Substitutions in a nanobody against a DUF86 domain-containing protein

The target is a DUF86 domain-containing protein from the Patescibacteria group.

Target sequence: MKKDVFVFFEHILDSIEKVEQYLAGKKKDEFVSSDILQDALVRRLEIIGEATRNIPESARIRYPNVPWQDISDMRNKLIHEYFIVDLDVVWNVIETDLPVLKRQILEILRAERTT

Starting nanobody, numbered sequentially along the chain: QVQLQESGGGLVQAGGSLTLSCAVSGLTDSIRAVGWFRQAPGKEREFVAAINWDDGSTYYTDSVKGRFTISRDNAKNTVFLQMNSLKPEDTAVYYCAAKPFSLYEEYYDPETYNYWGQGTQVTVSS

Folding the sequences together gives this model.
Amino acid sequence: MKKDVFVFFEHILDSIEKVEQYLAGKKKDEFVSSDILQDALVRRLEIIGEATRNIPESARIRYPNVPWQDISDMRNKLIHEYFIVDLDVVWNVIETDLPVLKRQILEILRAERTT
Amino acid sequence: QVQLQESGGGLVQAGGSLTLSCAVSGLTDSIRAVGWFRQAPGKEREFVAAINWDDGSTYYTDSVKGRFTISRDNAKNTVFLQMNSLKPEDTAVYYCAAKPFSLYEEYYDPETYNYWGQGTQVTVSS
Repeated sequence: MKKDVFVFFEHILDSIEKVEQYLAGKKKDEFVSSDILQDALVRRLEIIGEATRNIPESARIRYPNVPWQDISDMRNKLIHEYFIVDLDVVWNVIETDLPVLKRQILEILRAERTT
Repeated sequence: QVQLQESGGGLVQAGGSLTLSCAVSGLTDSIRAVGWFRQAPGKEREFVAAINWDDGSTYYTDSVKGRFTISRDNAKNTVFLQMNSLKPEDTAVYYCAAKPFSLYEEYYDPETYNYWGQGTQVTVSS
């Protein structure tokens, strides 16, 4: 893997870590009641999608267990017509999916640094 | 804010057929899948079948493959479970359930489903 591709994996990891920081110690009801927190978390998920779209197919083929298409298309699932944010989807992605994705990105970064 | 209502349960003789319906209402645009689960007396709830809300892909537990068919009527947001060649072992309360969009697909674990119907009894007599 070329070293310039590492930047996109690092952007994904950084955004996941920022989501973790923004939500530290907070429960779902605090998320639902805070427009500022919602905006910040949605933006981080969008950045993850943008960074993923820049990862070349050669890297995607090497790690087929990562859901590349769904990550790239994530904005379309978070935001409905008239820019209505789907809070259940946002919360579900953050609480159940991001920990798995973080683990996969860390494994990729470790594996590719030795080459 | 998704609501699910099952119907179509009842008593049937072994070898017979039933069709279960699940009416899905509320904020359905962000559902990943709708599935059927069943729980026999004294047993844990088990996966039966699911349909992906976006692409229509279907998933079945092994014991029902070839006998059960899950399908969706998009115009009415209704999911059907066609149950053919019914056996006494199929006797259970059948639940319709829905799960939100997720990046990692898991259809089989009931804990990943956030919305549940009240259940409908299916009894297969020998």

All structures and effects described here come from computational prediction, and none has been measured.

The first step makes the substitution N52S in the nanobody's CDR2, and the predicted binding is essentially unchanged. Neither asparagine nor the smaller serine holds a steady contact with the target, so there is little to gain or lose. Elsewhere, the binder's E105 no longer lies near the like charge of target D70, with no evident benefit. The starting design remains the baseline.

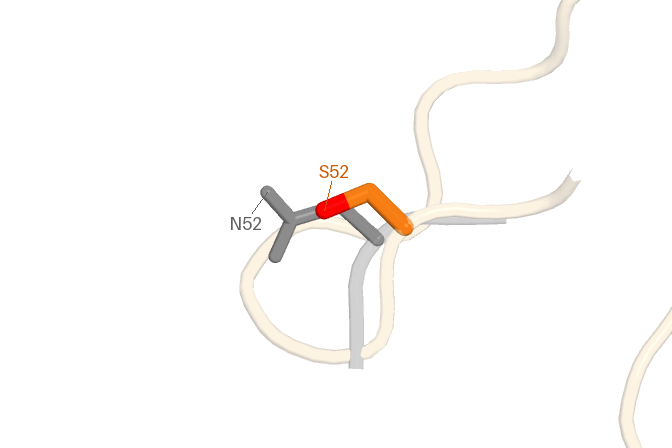
N52S, with no target residue near enough to draw; close-ups show the old side chain in gray, the new one in orange and target residues in blue. These views use one predicted model apiece and draw its polar contacts as dashes; the text follows the consensus of the predictions, so the two can differ.

S102R, in CDR3, is expected neither to help nor to hurt. Serine only grazes target D70, N92 and D97, whereas arginine lies against D97, forms a salt bridge with it and hydrogen bonds to T96. At the same time, the binder's P100 loses its packing on target N92, and its F101 loses a backbone hydrogen bond to that residue. The gains and losses may cancel, and serine is kept.

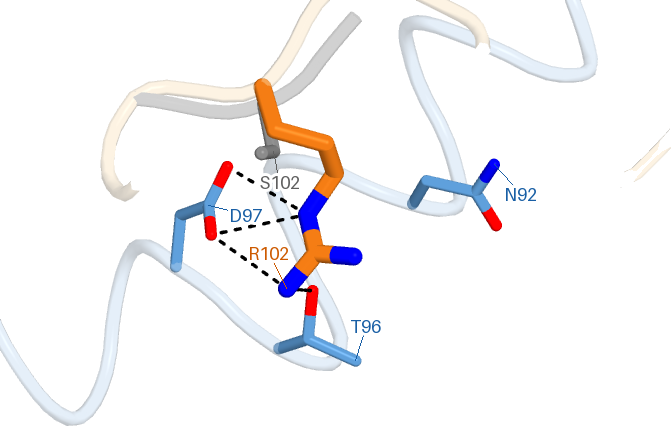
S102R with target residues N92, T96 and D97.

Y104D, also in CDR3, is predicted to destabilize the complex severely. In the baseline, the tyrosine packs against target P67, D97, V100, L101 and Q104, and hydrogen bonds to Q104 and to the backbone of L101. With aspartate, the model cannot place the nanobody with confidence. The likely reason is that a short, charged side chain cannot cover this largely nonpolar patch and would bring a negative charge close to target D97. The substitution is dropped.

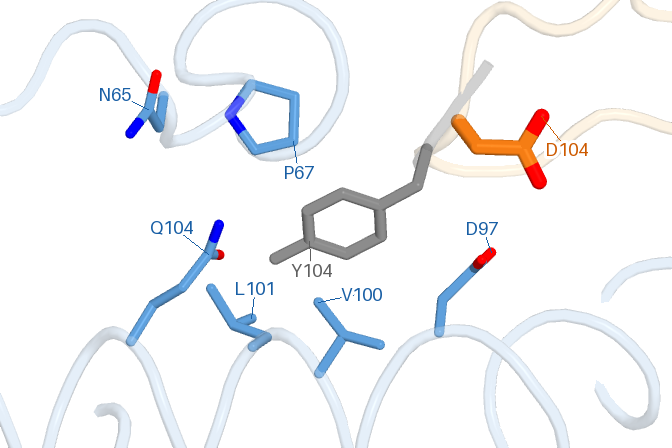
Y104D with target residues N65, P67, D97, V100, L101 and Q104.

With Y104E, the nanobody is predicted to bind far worse than the baseline. Again no reliable binding arrangement emerges. Glutamate reaches a little farther than aspartate, but it carries the same charge and has no ring to lay against target P67, V100 and L101. Extra length evidently does not make an acid suit this site, and tyrosine stays.

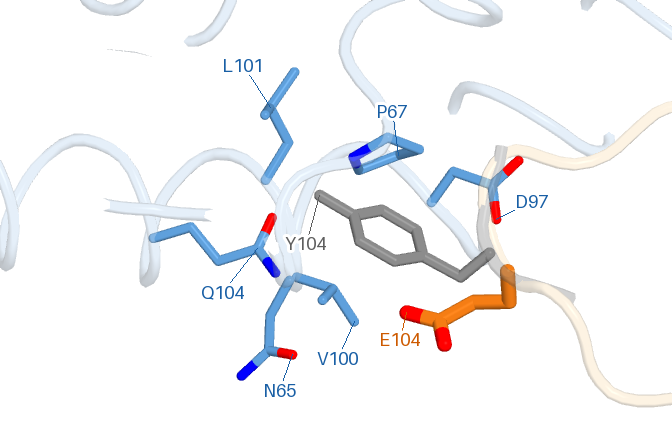
Y104E with target residues N65, P67, D97, V100, L101 and Q104.

The next step, N114H near the end of CDR3, outperforms the baseline in silico. Asparagine has no lasting contact with the target here. Histidine hydrogen bonds to target D88 and packs against D88 and N92, extending a part of the interface where the binder's Y115 already bonds to D88. A flat ring that can also donate a hydrogen bond plausibly suits this polar helical surface, and no other contact is given up for it. The N114H design becomes the baseline.

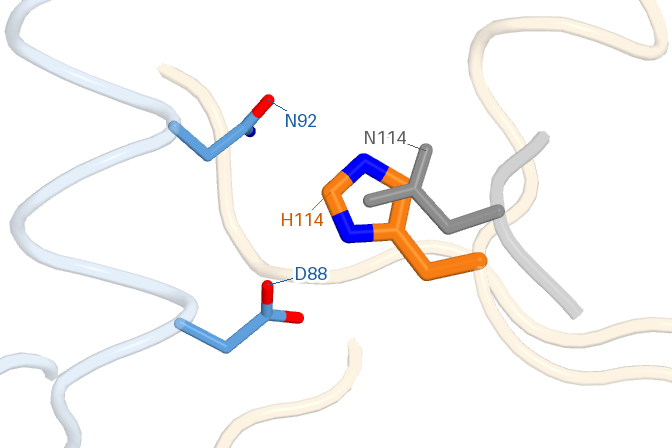
N114H with target residues D88 and N92.

S102R is tried again, now alongside H114, and is expected to hurt. Arginine once more replaces the serine's glancing contacts with a salt bridge to target D97, but the hydrogen bond to T96 does not appear. In CDR1, the binder's L27 also loses its packing on target H80. These contacts do not fully explain the decline, although the salt bridge has now brought no net gain in either background. Serine is retained.

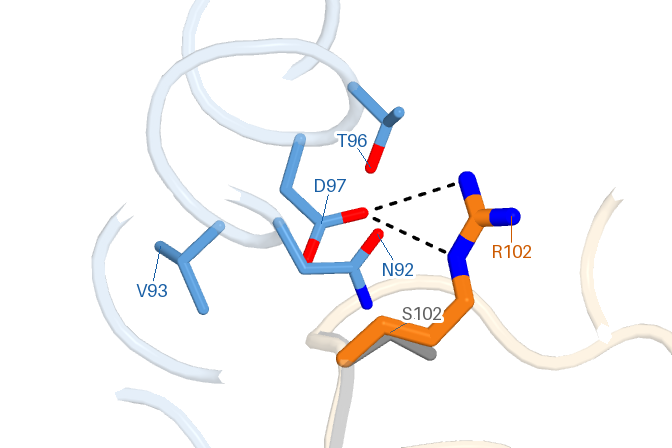
S102R with target residues N92, V93, T96 and D97.

Y104G underperforms the baseline by a wide margin in silico. Removing the side chain erases the tyrosine's packing and hydrogen bonds, leaving this position with only a backbone hydrogen bond to target D70. The contact between binder L27 and target H80 is lost as well. Because glycine is uncharged, the result suggests that charge alone does not account for the effect of the acidic substitutions, and that the ring itself matters. Glycine may also loosen the loop. The baseline is unchanged.

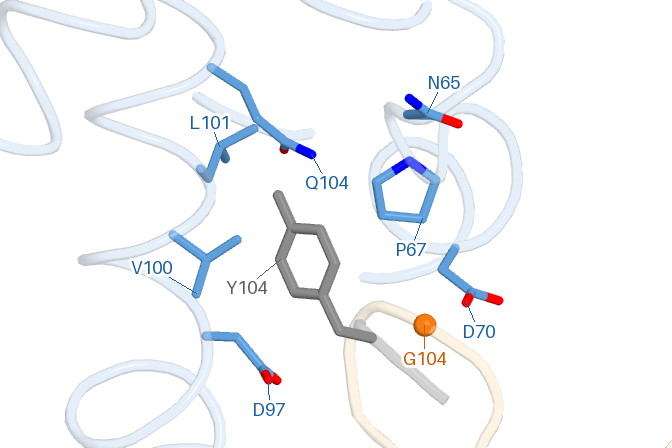
Y104G with target residues N65, P67, D70, D97, V100, L101 and Q104.

Y104H is predicted to bind worse, though the loss is less drastic than with glycine or the acids. Histidine hydrogen bonds to target D97 but reproduces neither the tyrosine's broad packing nor its bonds to L101 and Q104. The neighboring binder residue L103 also loses contact with target M74. A smaller, more polar ring appears to be only a partial replacement at a site that favors a large aromatic surface, so Y104 is kept.

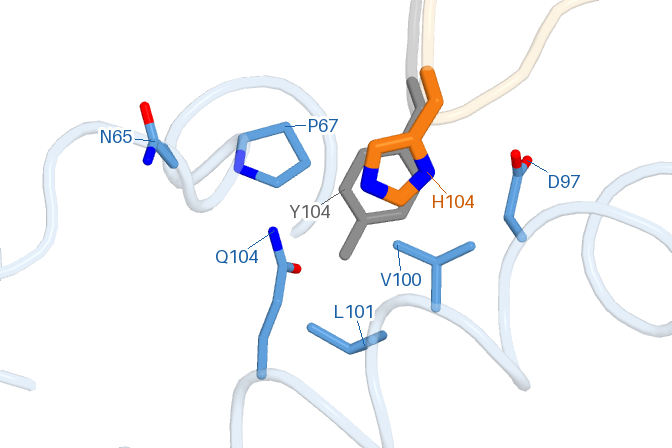
Y104H with target residues N65, P67, D97, V100, L101 and Q104.

E106N, farther along CDR3, leaves the predicted stability of the complex about the same. Neither glutamate nor asparagine engages the target consistently. Although the target has acidic residues beside this loop, removing a negative charge that does not approach them seems to achieve little. The substitution is not carried forward.

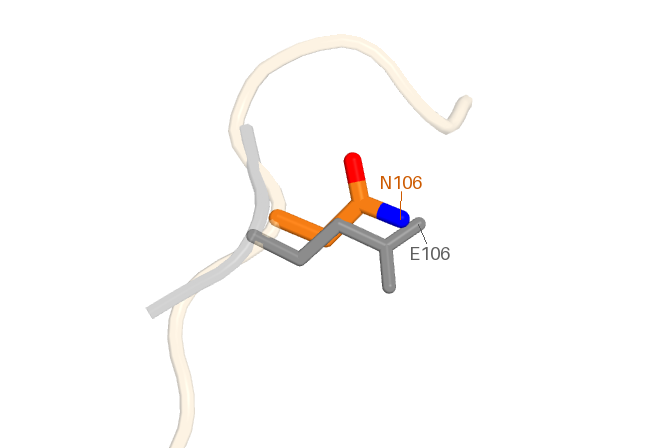
E106N, with no target residue near enough to draw.

In CDR2, D54W is predicted to destabilize the complex. The aspartate forms a salt bridge with target K77, while tryptophan only brushes that lysine. An aromatic ring can in principle stack against a lysine side chain, but here the added bulk finds almost nothing to rest on. The lost charge pair is the probable cost, and D54 stays.

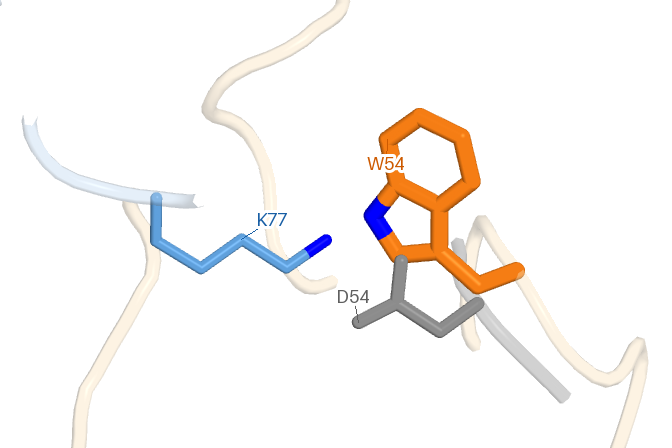
D54W with target residue K77.

The CDR1 substitution D29S performs on a par with the baseline in silico. Aspartate sits near the like charge of target E81, whereas serine removes that pairing and hydrogen bonds to target H80. Both changes look favorable, yet they yield no clear gain, perhaps because interactions on this loop of the target are exposed to water and worth little. Aspartate is retained.

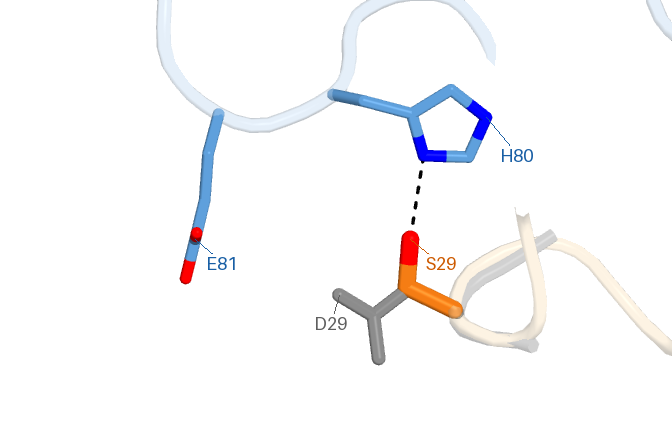
D29S with target residues H80 and E81.

H114K, in CDR3, is expected to hurt. The histidine's hydrogen bond to target D88 and its packing on D88 and N92 disappear. Lysine might seem a natural partner for D88, but in the model it lies near another positive charge, target K28. Binder L103 also loses its packing on target M74. The advantage of histidine therefore seems to lie in its shape and placement, which a flexible cation does not reproduce. H114 remains in the baseline.

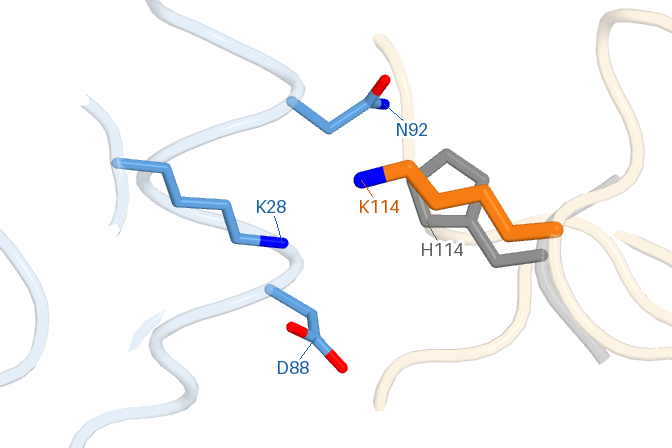
H114K with target residues K28, D88 and N92.

With E105P in CDR3, the nanobody is predicted to bind better. Glutamate lies close to target D70, where the two negative charges should repel, while proline makes no steady contact with the target. Relief of that repulsion may contribute, although the same pairing vanished with N52S and brought no gain. Proline also restricts the backbone and could help hold the neighboring L103 and Y104 in shape. The improvement comes despite the loss of the hydrogen bond from binder Y104 to the backbone of target L101. The design carrying N114H and E105P becomes the baseline.

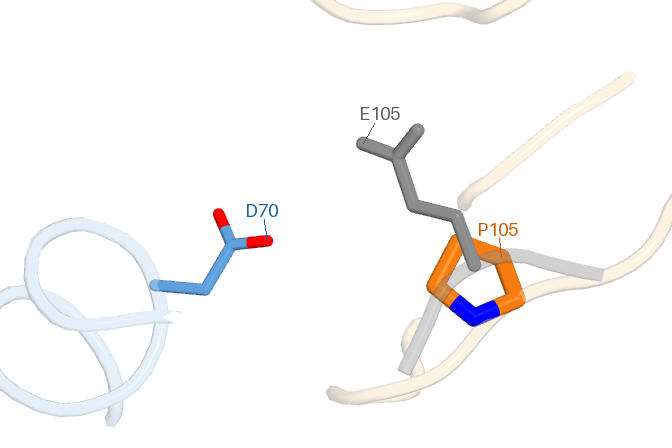
E105P with target residue D70.

D29H, in CDR1, makes no appreciable difference to predicted binding. In the current baseline, residue 29 has a backbone hydrogen bond to target K77. Histidine preserves it and adds both packing and a hydrogen bond to target H80. As with serine, a new interaction with H80 brings no clear benefit, which suggests that this side chain contributes little. D29 is left in place.

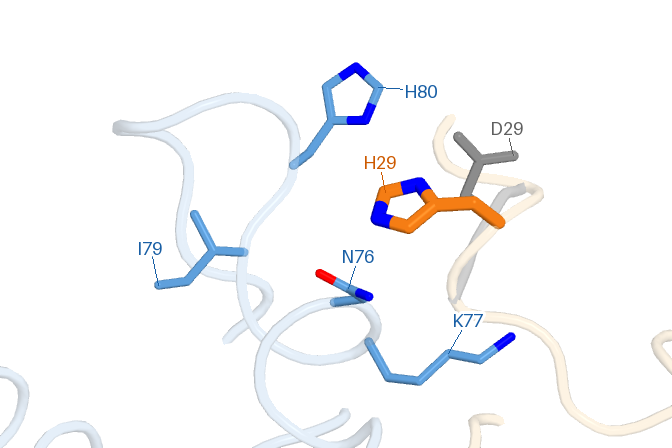
D29H with target residues N76, K77, I79 and H80.

L103Q, in CDR3, underperforms the baseline in silico. Leucine packs against target D70, I71 and D97, and its backbone hydrogen bonds to D97. Glutamine keeps all of these contacts and also touches M74, so lost contacts cannot explain the result. More likely, a polar amide beside I71 and M74 gives up its bonds to water without finding new partners, a cost that leucine does not pay. Leucine is kept.

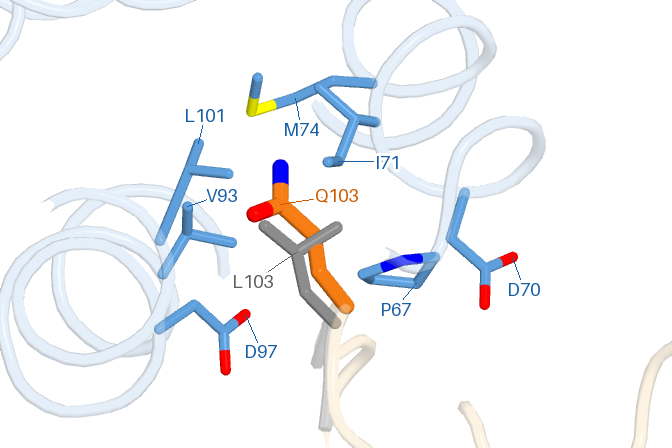
L103Q with target residues P67, D70, I71, M74, V93, D97 and L101.

L103R is predicted to destabilize the complex greatly. The model no longer settles on a credible docking of the nanobody, so no new contacts can be assigned. Target D70 and D97 might appear to invite a positive charge, but the leucine between them also rests on nonpolar I71. Arginine is probably too long and too costly to bury there, consistent with the milder penalty for glutamine. The substitution is not adopted.

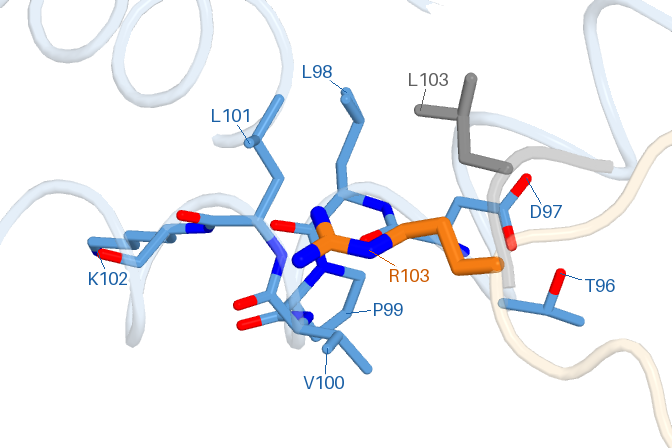
L103R laid onto the baseline's pose, with target residues T96, D97, L98, P99, V100, L101 and K102.

The best design overall carries N114H and E105P. It is predicted to bind far better than the starting nanobody, although its modelled interface is only moderately confident.

Final sequence: QVQLQESGGGLVQAGGSLTLSCAVSGLTDSIRAVGWFRQAPGKEREFVAAINWDDGSTYYTDSVKGRFTISRDNAKNTVFLQMNSLKPEDTAVYYCAAKPFSLYPEYYDPETYHYWGQGTQVTVSS

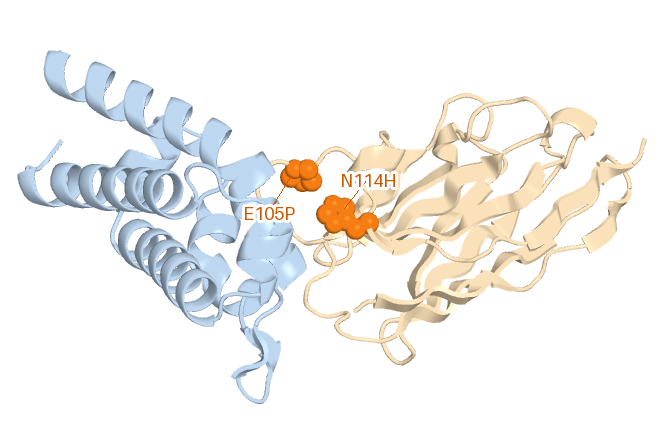
The whole final complex, with the target in pale blue, the nanobody in pale orange and the side chains that differ from the start as orange spheres.

For this target, the predictions favor a binder whose CDR3 lays nonpolar and aromatic side chains against the helices. Position 104 needs a large aromatic residue, with tyrosine the best of those tried, to cover target P67, V100 and L101 and bond to Q104. Position 103 favors a nonpolar leucine against target I71. Beside them, binder F101 packs on target D70, K77, V89 and V93, though its role is not tested by substitution.

Around this core, the predictions favor histidine at 114 against target D88 and N92, an acid at 54 to pair with target K77, and proline in place of glutamate at 105, near target D70. Binder R32, S30 and Y115 supply untested polar contacts to target D70, D86 and D88, respectively. Positions 29, 52 and 106 tolerate the changes tried but gain nothing from them. The changes to avoid are small or acidic residues and histidine at 104, polar or charged residues at 103, and tryptophan at 54. Adding positive charge simply because the target surface is acidic is also disfavored, since it brings no predicted benefit at 102, 103 or 114.